# Side-chain recognition in a minibinder for an Actinomycetota alcohol dehydrogenase

The target was an alcohol dehydrogenase from Actinomycetota, possibly a single domain of it.

Target sequence: MRSDQRLCTRNGCREEARVALTFQYANSVIWVDHLSDERRPQVYEFCEIHWNRFAPPTGWTLEDRRRTVVLPFVHRLAG

Starting binder: SPEKLKEYKIILYIMAQFFDDIDPEEVERVAEKLEPEELEDVEKAHRAFQKGDEEAAEKLMRKLIKRLQ

Structure prediction before any mutation:
């Protein structure tokens, strides 16, 4: 049975993957998500170290979906 | 097509971030020189990259970058 360690996709990286990046080419948006059970060709997995160093291409927007699960109405009521 | 060219420029930039010996900023600059006949070369490099054949992907990328400089 082959080891199923989920390692960072960066060449030579042996760190555990932490973040999944999906590139939406039509909208020039990079979605940042938690790792999922399914690996897909357009999903790149980064360890925390390499994620912290990643810079989006010029003209692209990062949309970090790991931290935007909050409903705006709930926030206003938290007073 | 212009949209396919845009996609392949970004694919090249993404791959570059995965190799220590390839400067992503340099790749972003030379990618502006991509022409339609070079898209197949980008696709070949990307396919190797997705299969985990890091040596093949790096070799193909370096050849393409050198041509575009």
């Amino acid at each position: 049975m082959r080891s199923d360690q989920r390692l960072c996709t960066r060449n030579g990286c042996r760190e555990e993957a932490r973040v999944a990046l999906t590139f939406q080419y039509a909208n020039s948006v990079i979605w940042v998500d938690h790792l999922s059970d399914e690996r897909r060709p357009q999903v790149y997995e980064f360890c925390e170290i390499h994620w912290n160093r990643f810079a989006p291409p010029t003209g692209w927007t990062l949309e970090d979906r790991r931290r935007t699960v909050v409903l705006p109405f709930v926030h206003r009521l938290a007073g | 097509s212009p949209e396919k060219l845009k996609e392949y420029k970004i694919i090249l930039y993404i791959m570059a971030q995965f190799f220590d010996d390839i400067d992503p900023e340099e790749v972003e600059r030379v990618a502006e020189k991509l022409e339609p006949e070079e898209l197949e070369d980008v696709e070949k490099a990307h396919r190797a990259f997705q299969k985990g054949d890091e040596e093949a992907a790096e070799k193909l990328m370096r050849k393409l970058i050198k041509r575009l400089q």

No binding was measured; every structure and outcome described here was a computed prediction.

## Helix 1 and the adjoining loop

The first candidate, Glu7Tyr + Phe18Asp, was marked down for predicted affinity against the starting binder. The mutations put an aromatic ring in place of one charge on helix 1 and a charge in place of another ring. Neither design was placed reliably on the target, so contacts offered no explanation.

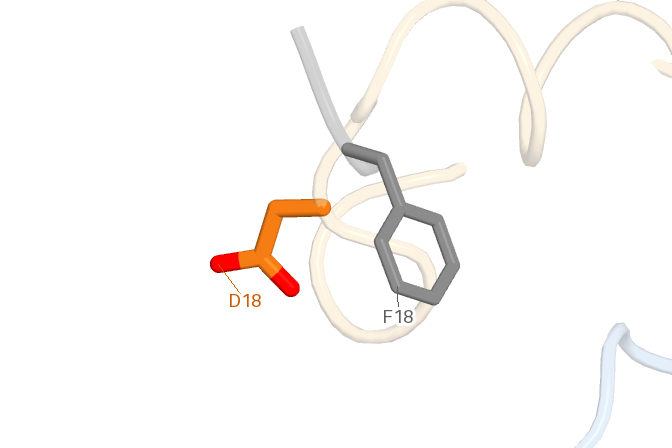
Phe18Asp, with the old binder overlaid on the new pose, the old side chain gray and the new one orange; target residues, blue in these close-ups, lie too far away to appear. Here and below, any dashes link polar atoms that lie close in one sampled model; only those that persist from model to model count as bonds in the text.

With Glu7Ser + Phe19Pro + Asp20His, the modelled grip on the target loosened. These mutations shortened a helix 1 side chain and remade the following loop, but the binding mode remained uncertain. The starting binder stayed the current lead.

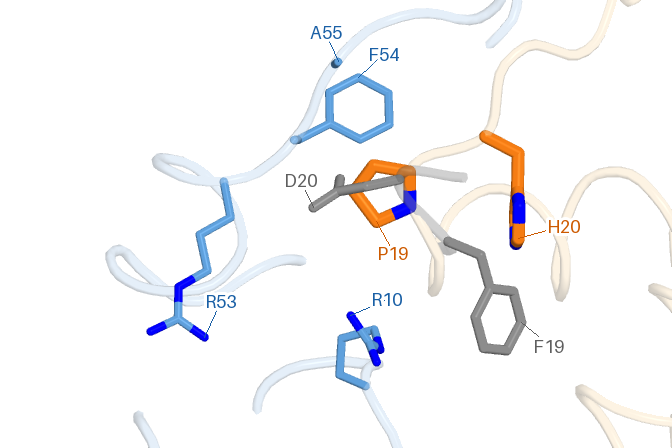
Phe19Pro and Asp20His near target Arg10, Arg53, Phe54 and Ala55, with the old binder overlaid on the new pose.

The binder with Ile11His + Gln17Ser + Phe18Leu was predicted to outbind the starting design and became the current lead. A well-defined pose emerged. His11 rested against target Phe23 and Tyr44 and hydrogen-bonded to Tyr25 and Tyr44, using a ring that can both pack and pair with hydroxyls, as isoleucine cannot. Leu18 lay against target Arg10, while Ser17 had no consistent partner. The gain belonged to the three mutations jointly.

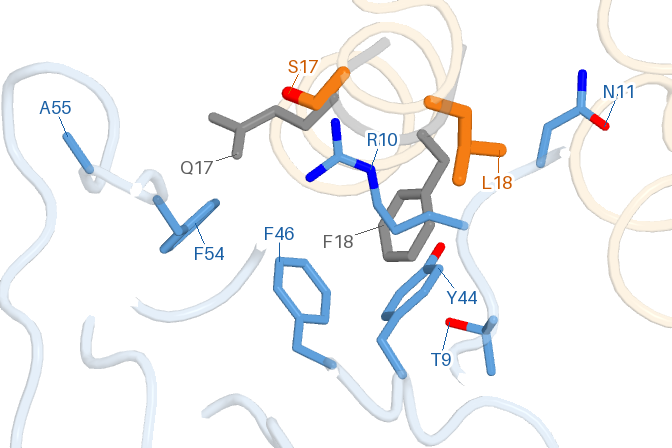
Phe18Leu and Gln17Ser near target Thr9, Arg10, Asn11, Tyr44, Phe46 and Phe54.

## Helix 3 and the start of helix 1

With His46Arg, the predicted association seemed to improve, and the mutation was kept. In helix 3, His46 had packed against target Tyr44, whereas the arginine only grazed Gln42 and Tyr44. Binder Gln50 gained a hydrogen bond to the backbone of target Pro41, and binder Phe49 lost its contact with Tyr44. The benefit may have come from this local rearrangement more than from the arginine's own contacts.

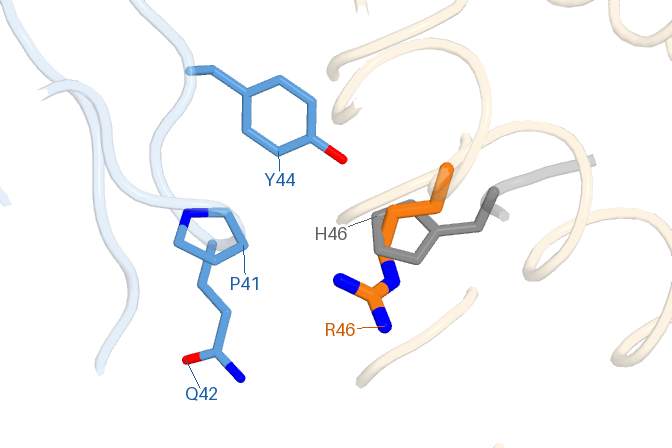
His46Arg beside target Pro41, Gln42 and Tyr44.

Lys6Leu registered a fall in predicted affinity and was dropped. Early in helix 1, the lysine had lain against target Trp60 and hydrogen-bonded to Ser28 and the backbone of Tyr25. Leucine offered hydrocarbon but no hydrogen-bond donor, and the pose became uncertain, suggesting that the lysine's polar tip helped locate the helix.

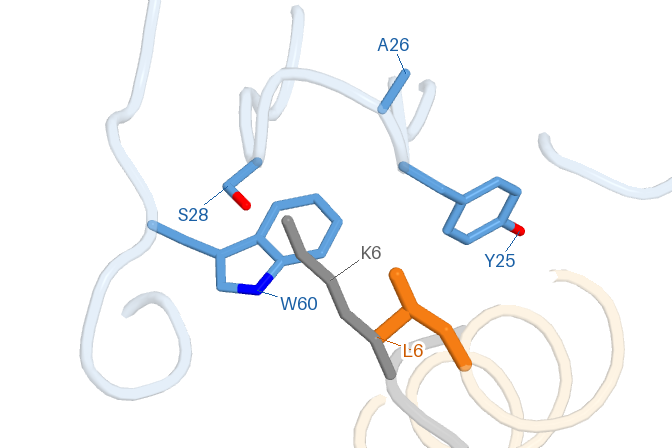
Lys6Leu beside target Tyr25, Ala26, Ser28 and Trp60.

The computed grip of the Gln50Met candidate tightened, making it the current lead. The helix 3 glutamine had touched target Pro41 and bonded to its backbone. Methionine gave up that bond but spread across Pro41, Gln42, Val43 and Tyr44. Broader packing by a flexible, nonpolar chain apparently outweighed one exposed hydrogen bond.

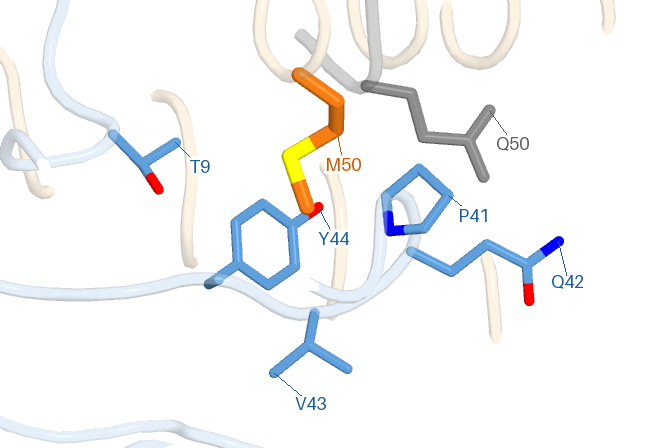
Gln50Met beside target Thr9, Pro41, Gln42, Val43 and Tyr44.

## The middle of helix 1 and its flanks

The binder with Tyr13Trp underperformed the current lead in the prediction. Like the tyrosine, tryptophan packed against target Phe54, Pro56 and Pro57 and hydrogen-bonded to the backbone of Ala55. Binder Phe49 even regained target Tyr44. The contacts did not explain the loss, though the larger ring may have fitted less comfortably.

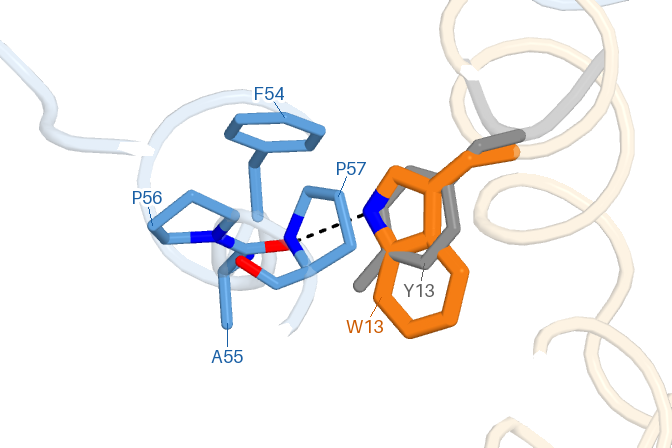
Tyr13Trp against target Phe54, Ala55, Pro56 and Pro57.

With Glu7Met + Ile10Leu + Leu60Ile, the modelled association seemed to deteriorate, and the set was discarded. Position 7 still touched target Tyr25, and position 10 still sat among Phe23, Tyr25, Pro57 and Trp60. Position 60, in helix 4, had no lasting target contact with either residue. With these partners unchanged, the candidate did not reveal which mutation was costly.

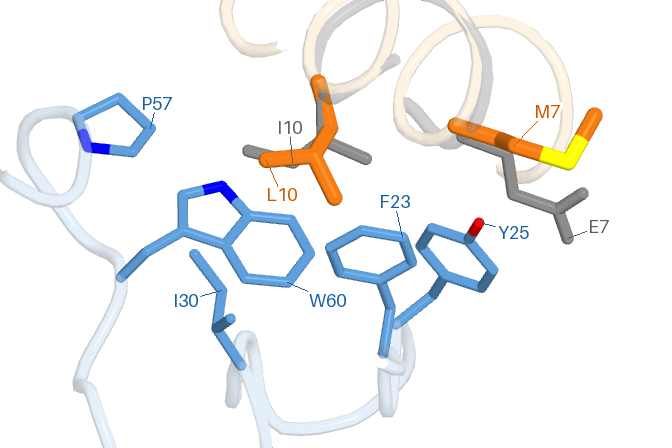
Ile10Leu and Glu7Met near target Phe23, Tyr25, Ile30, Pro57 and Trp60.

Tyr13Phe + Leu18Val + Glu58Arg also scored as a decline in predicted affinity. Phe13 kept the ring packing but lacked the hydroxyl that had bonded to the backbone of target Ala55. Val18 retained target Arg10, Phe46 and His50 and added a backbone hydrogen bond to Arg10. In helix 4, Glu58 had formed a salt bridge with that arginine; Arg58 put a positive charge beside it instead. The lost hydroxyl and the repulsion were both plausible costs, but neither was tested alone.

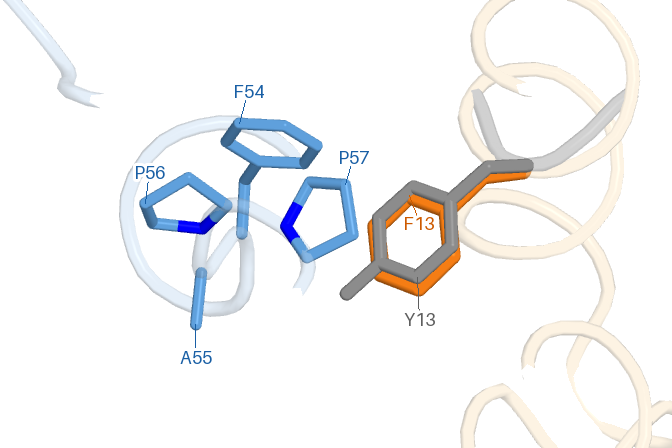
Tyr13Phe against target Phe54, Ala55, Pro56 and Pro57.

## Helices 2 and 4 and the aromatic surface

With Glu28Asp + Glu54Ser, the predicted grip tightened, and both mutations entered the current lead. In helix 2, the shorter Asp28 preserved hydrogen bonds to the side chain and backbone of target Thr58 and still touched Pro57. In helix 4, Glu54 had only brushed target Asn11 and Gly12, whereas Ser54 settled against Asn11 and bonded to its backbone. Binder Ser17, Phe49 and Met50 also gained contacts. Smaller side chains may have allowed a closer approach, although their separate contributions were unknown.

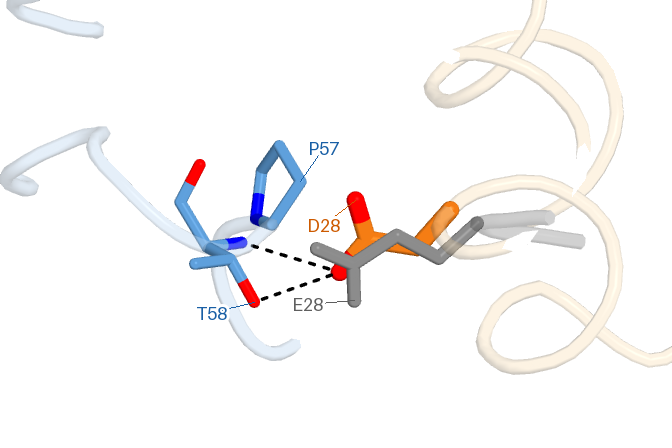
Glu28Asp beside target Pro57 and Thr58.

The binder with Ile10Leu alone was predicted to fall short of the current lead. Leucine kept target Phe23, Tyr25, Pro57 and Trp60 and added Ile30. Farther away, however, binder Ser17, Phe49 and Gly52 lost contacts with target Phe46, Arg10 and Asn11, respectively. Moving the side-chain branch may have shifted how the binder sat, which could also have contributed to the earlier result with Leu10.

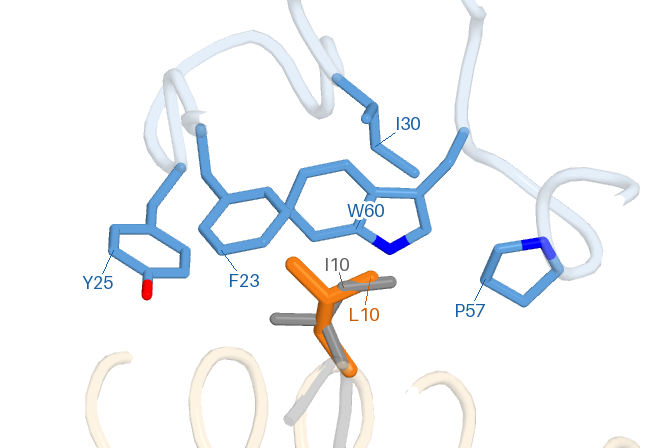
Ile10Leu among target Phe23, Tyr25, Ile30, Pro57 and Trp60.

With Ile14Leu, the computed association seemed to deteriorate sharply. From helix 1, isoleucine had reached four target aromatics: Phe23, Tyr44, Phe46 and Phe54. Leucine missed Phe46, and binder Ser54 lost its bond to the backbone of target Asn11. Since the two residues are isomers, this site apparently selected for shape as well as hydrophobicity, and Ile14 stayed.

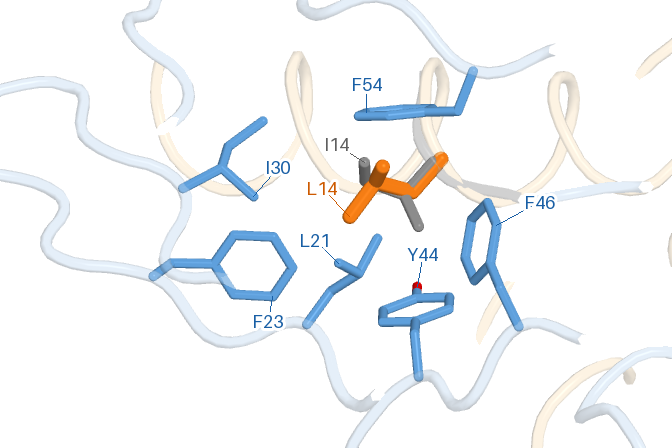
Ile14Leu among target Leu21, Phe23, Ile30, Tyr44, Phe46 and Phe54.

Pro24Leu registered a rise in predicted affinity and was carried forward. Neither residue at this helix 2 position made sustained contact with the target. Elsewhere, binder Asp20 gained a salt bridge to target Arg10 and binder Ser54 packed against the same arginine, while binder Ser17 lost target Phe46. Removing proline's backbone constraint may have let the preceding loop present Asp20 more favorably.

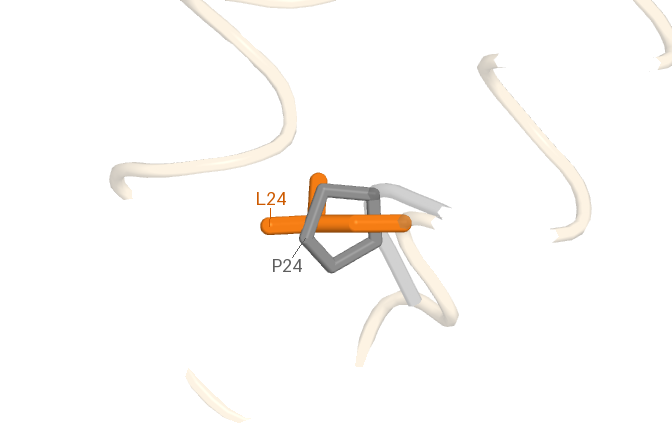
Pro24Leu, with no target residue near enough to be drawn.

## Contacts along the target's strands and loops

The modelled grip of the Met50Gln candidate loosened greatly, so methionine stayed. It had been covering target Thr9, Gln42 and Tyr44, whereas glutamine touched only Pro41 and Gln42. Binder Leu18 picked up Thr9, but binder Phe49 lost target Arg10. This reversal supported the inference that position 50 benefited from a nonpolar chain reaching Tyr44.

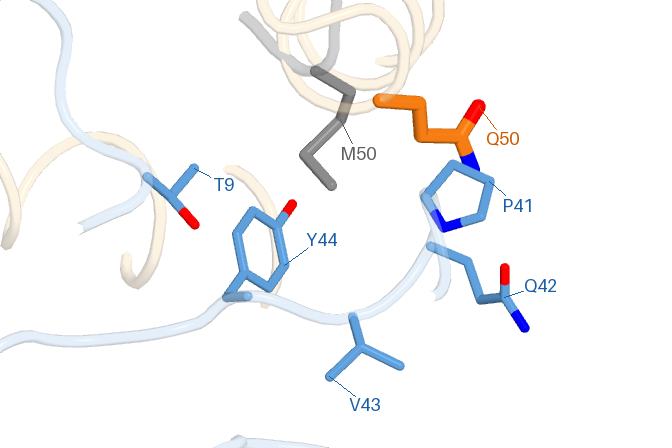
Met50Gln beside target Thr9, Pro41, Gln42, Val43 and Tyr44.

The binder with Tyr13Leu was predicted to underperform the current lead by a wide margin. Leucine had neither the flat ring that had lain against target Phe54, Pro56 and Pro57 nor the hydroxyl that had reached the Ala55 backbone, and no dependable pose remained. Together with the tryptophan and phenylalanine candidates, this suggested a preference for tyrosine's particular combination of size, aromaticity and hydrogen bonding.

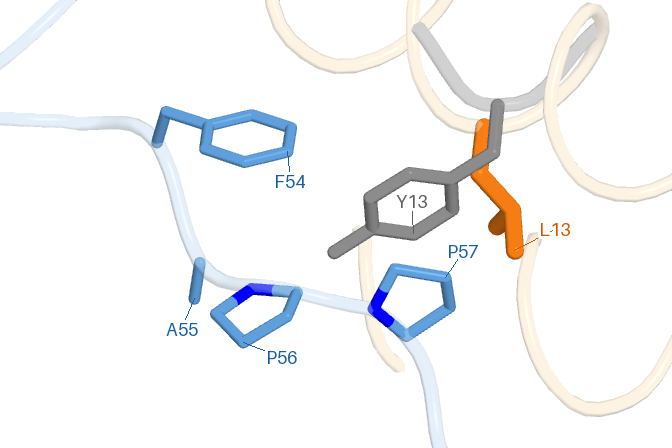
Tyr13Leu near target Phe54, Ala55, Pro56 and Pro57.

With Glu7Met alone, the predicted association seemed to hold, and the current lead was retained. Both side chains packed against target Tyr25, which binder Lys6 now also touched. The glutamate's charge therefore appeared dispensable, making this mutation an unlikely cause of the earlier loss with Glu7Met + Ile10Leu + Leu60Ile.

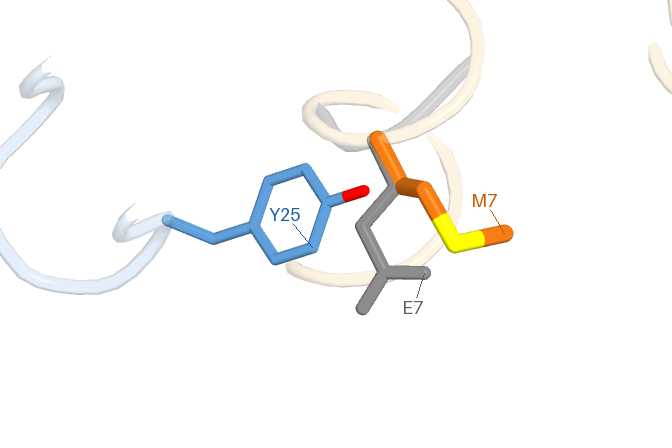
Glu7Met beside target Tyr25.

## The assembled interface

The best design carried Ile11His + Gln17Ser + Phe18Leu + Pro24Leu + Glu28Asp + His46Arg + Gln50Met + Glu54Ser. It was predicted to bind far better than the starting binder, through a confidently modelled interface.

Final binder: SPEKLKEYKIHLYIMASLFDDIDLEEVDRVAEKLEPEELEDVEKARRAFMKGDSEAAEKLMRKLIKRLQ

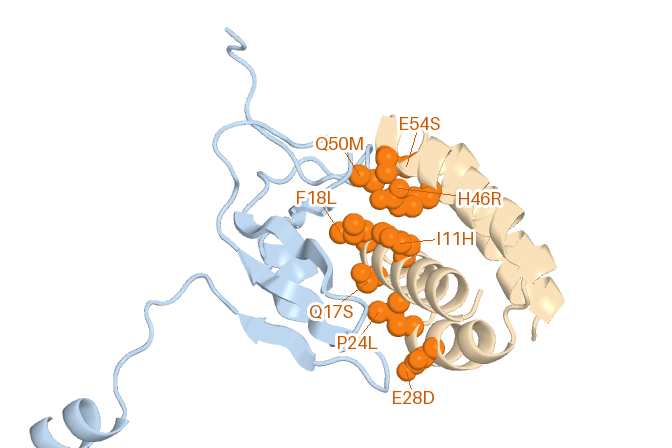
The whole final complex, with the target pale blue, the binder pale orange and the side chains that differ from the start as orange spheres.

The predictions favored a helix 1 closely fitted to the target's aromatic surface. Its core needed the beta-branched shape of isoleucine at binder positions 10 and 14, and tyrosine at 13 against the target's Phe54 to Pro57 loop. Lys6 supplied a hydrogen-bond donor near target Tyr25 and Ser28, and His11, though never tested alone, linked target Tyr25 and Tyr44. Position 7 accepted either glutamate or methionine.

Around this core, the predictions favored methionine at binder position 50 over target Tyr44, arginine at 46, where it ultimately hydrogen-bonded to Gln42 and Tyr44, and leucine over proline at 24. Binder Asp28 and Ser54, favored as a pair, provided short polar contacts to target Thr58 and Asn11. Binder Leu18 packed against target Arg10, Phe46 and His50, while binder Asp20 paired with Arg10 and Arg53.

The predictions argued against leucine at binder positions 6, 10, 13 and 14, tryptophan at 13, glutamine at 50 and, less certainly, a positive charge beside target Arg10.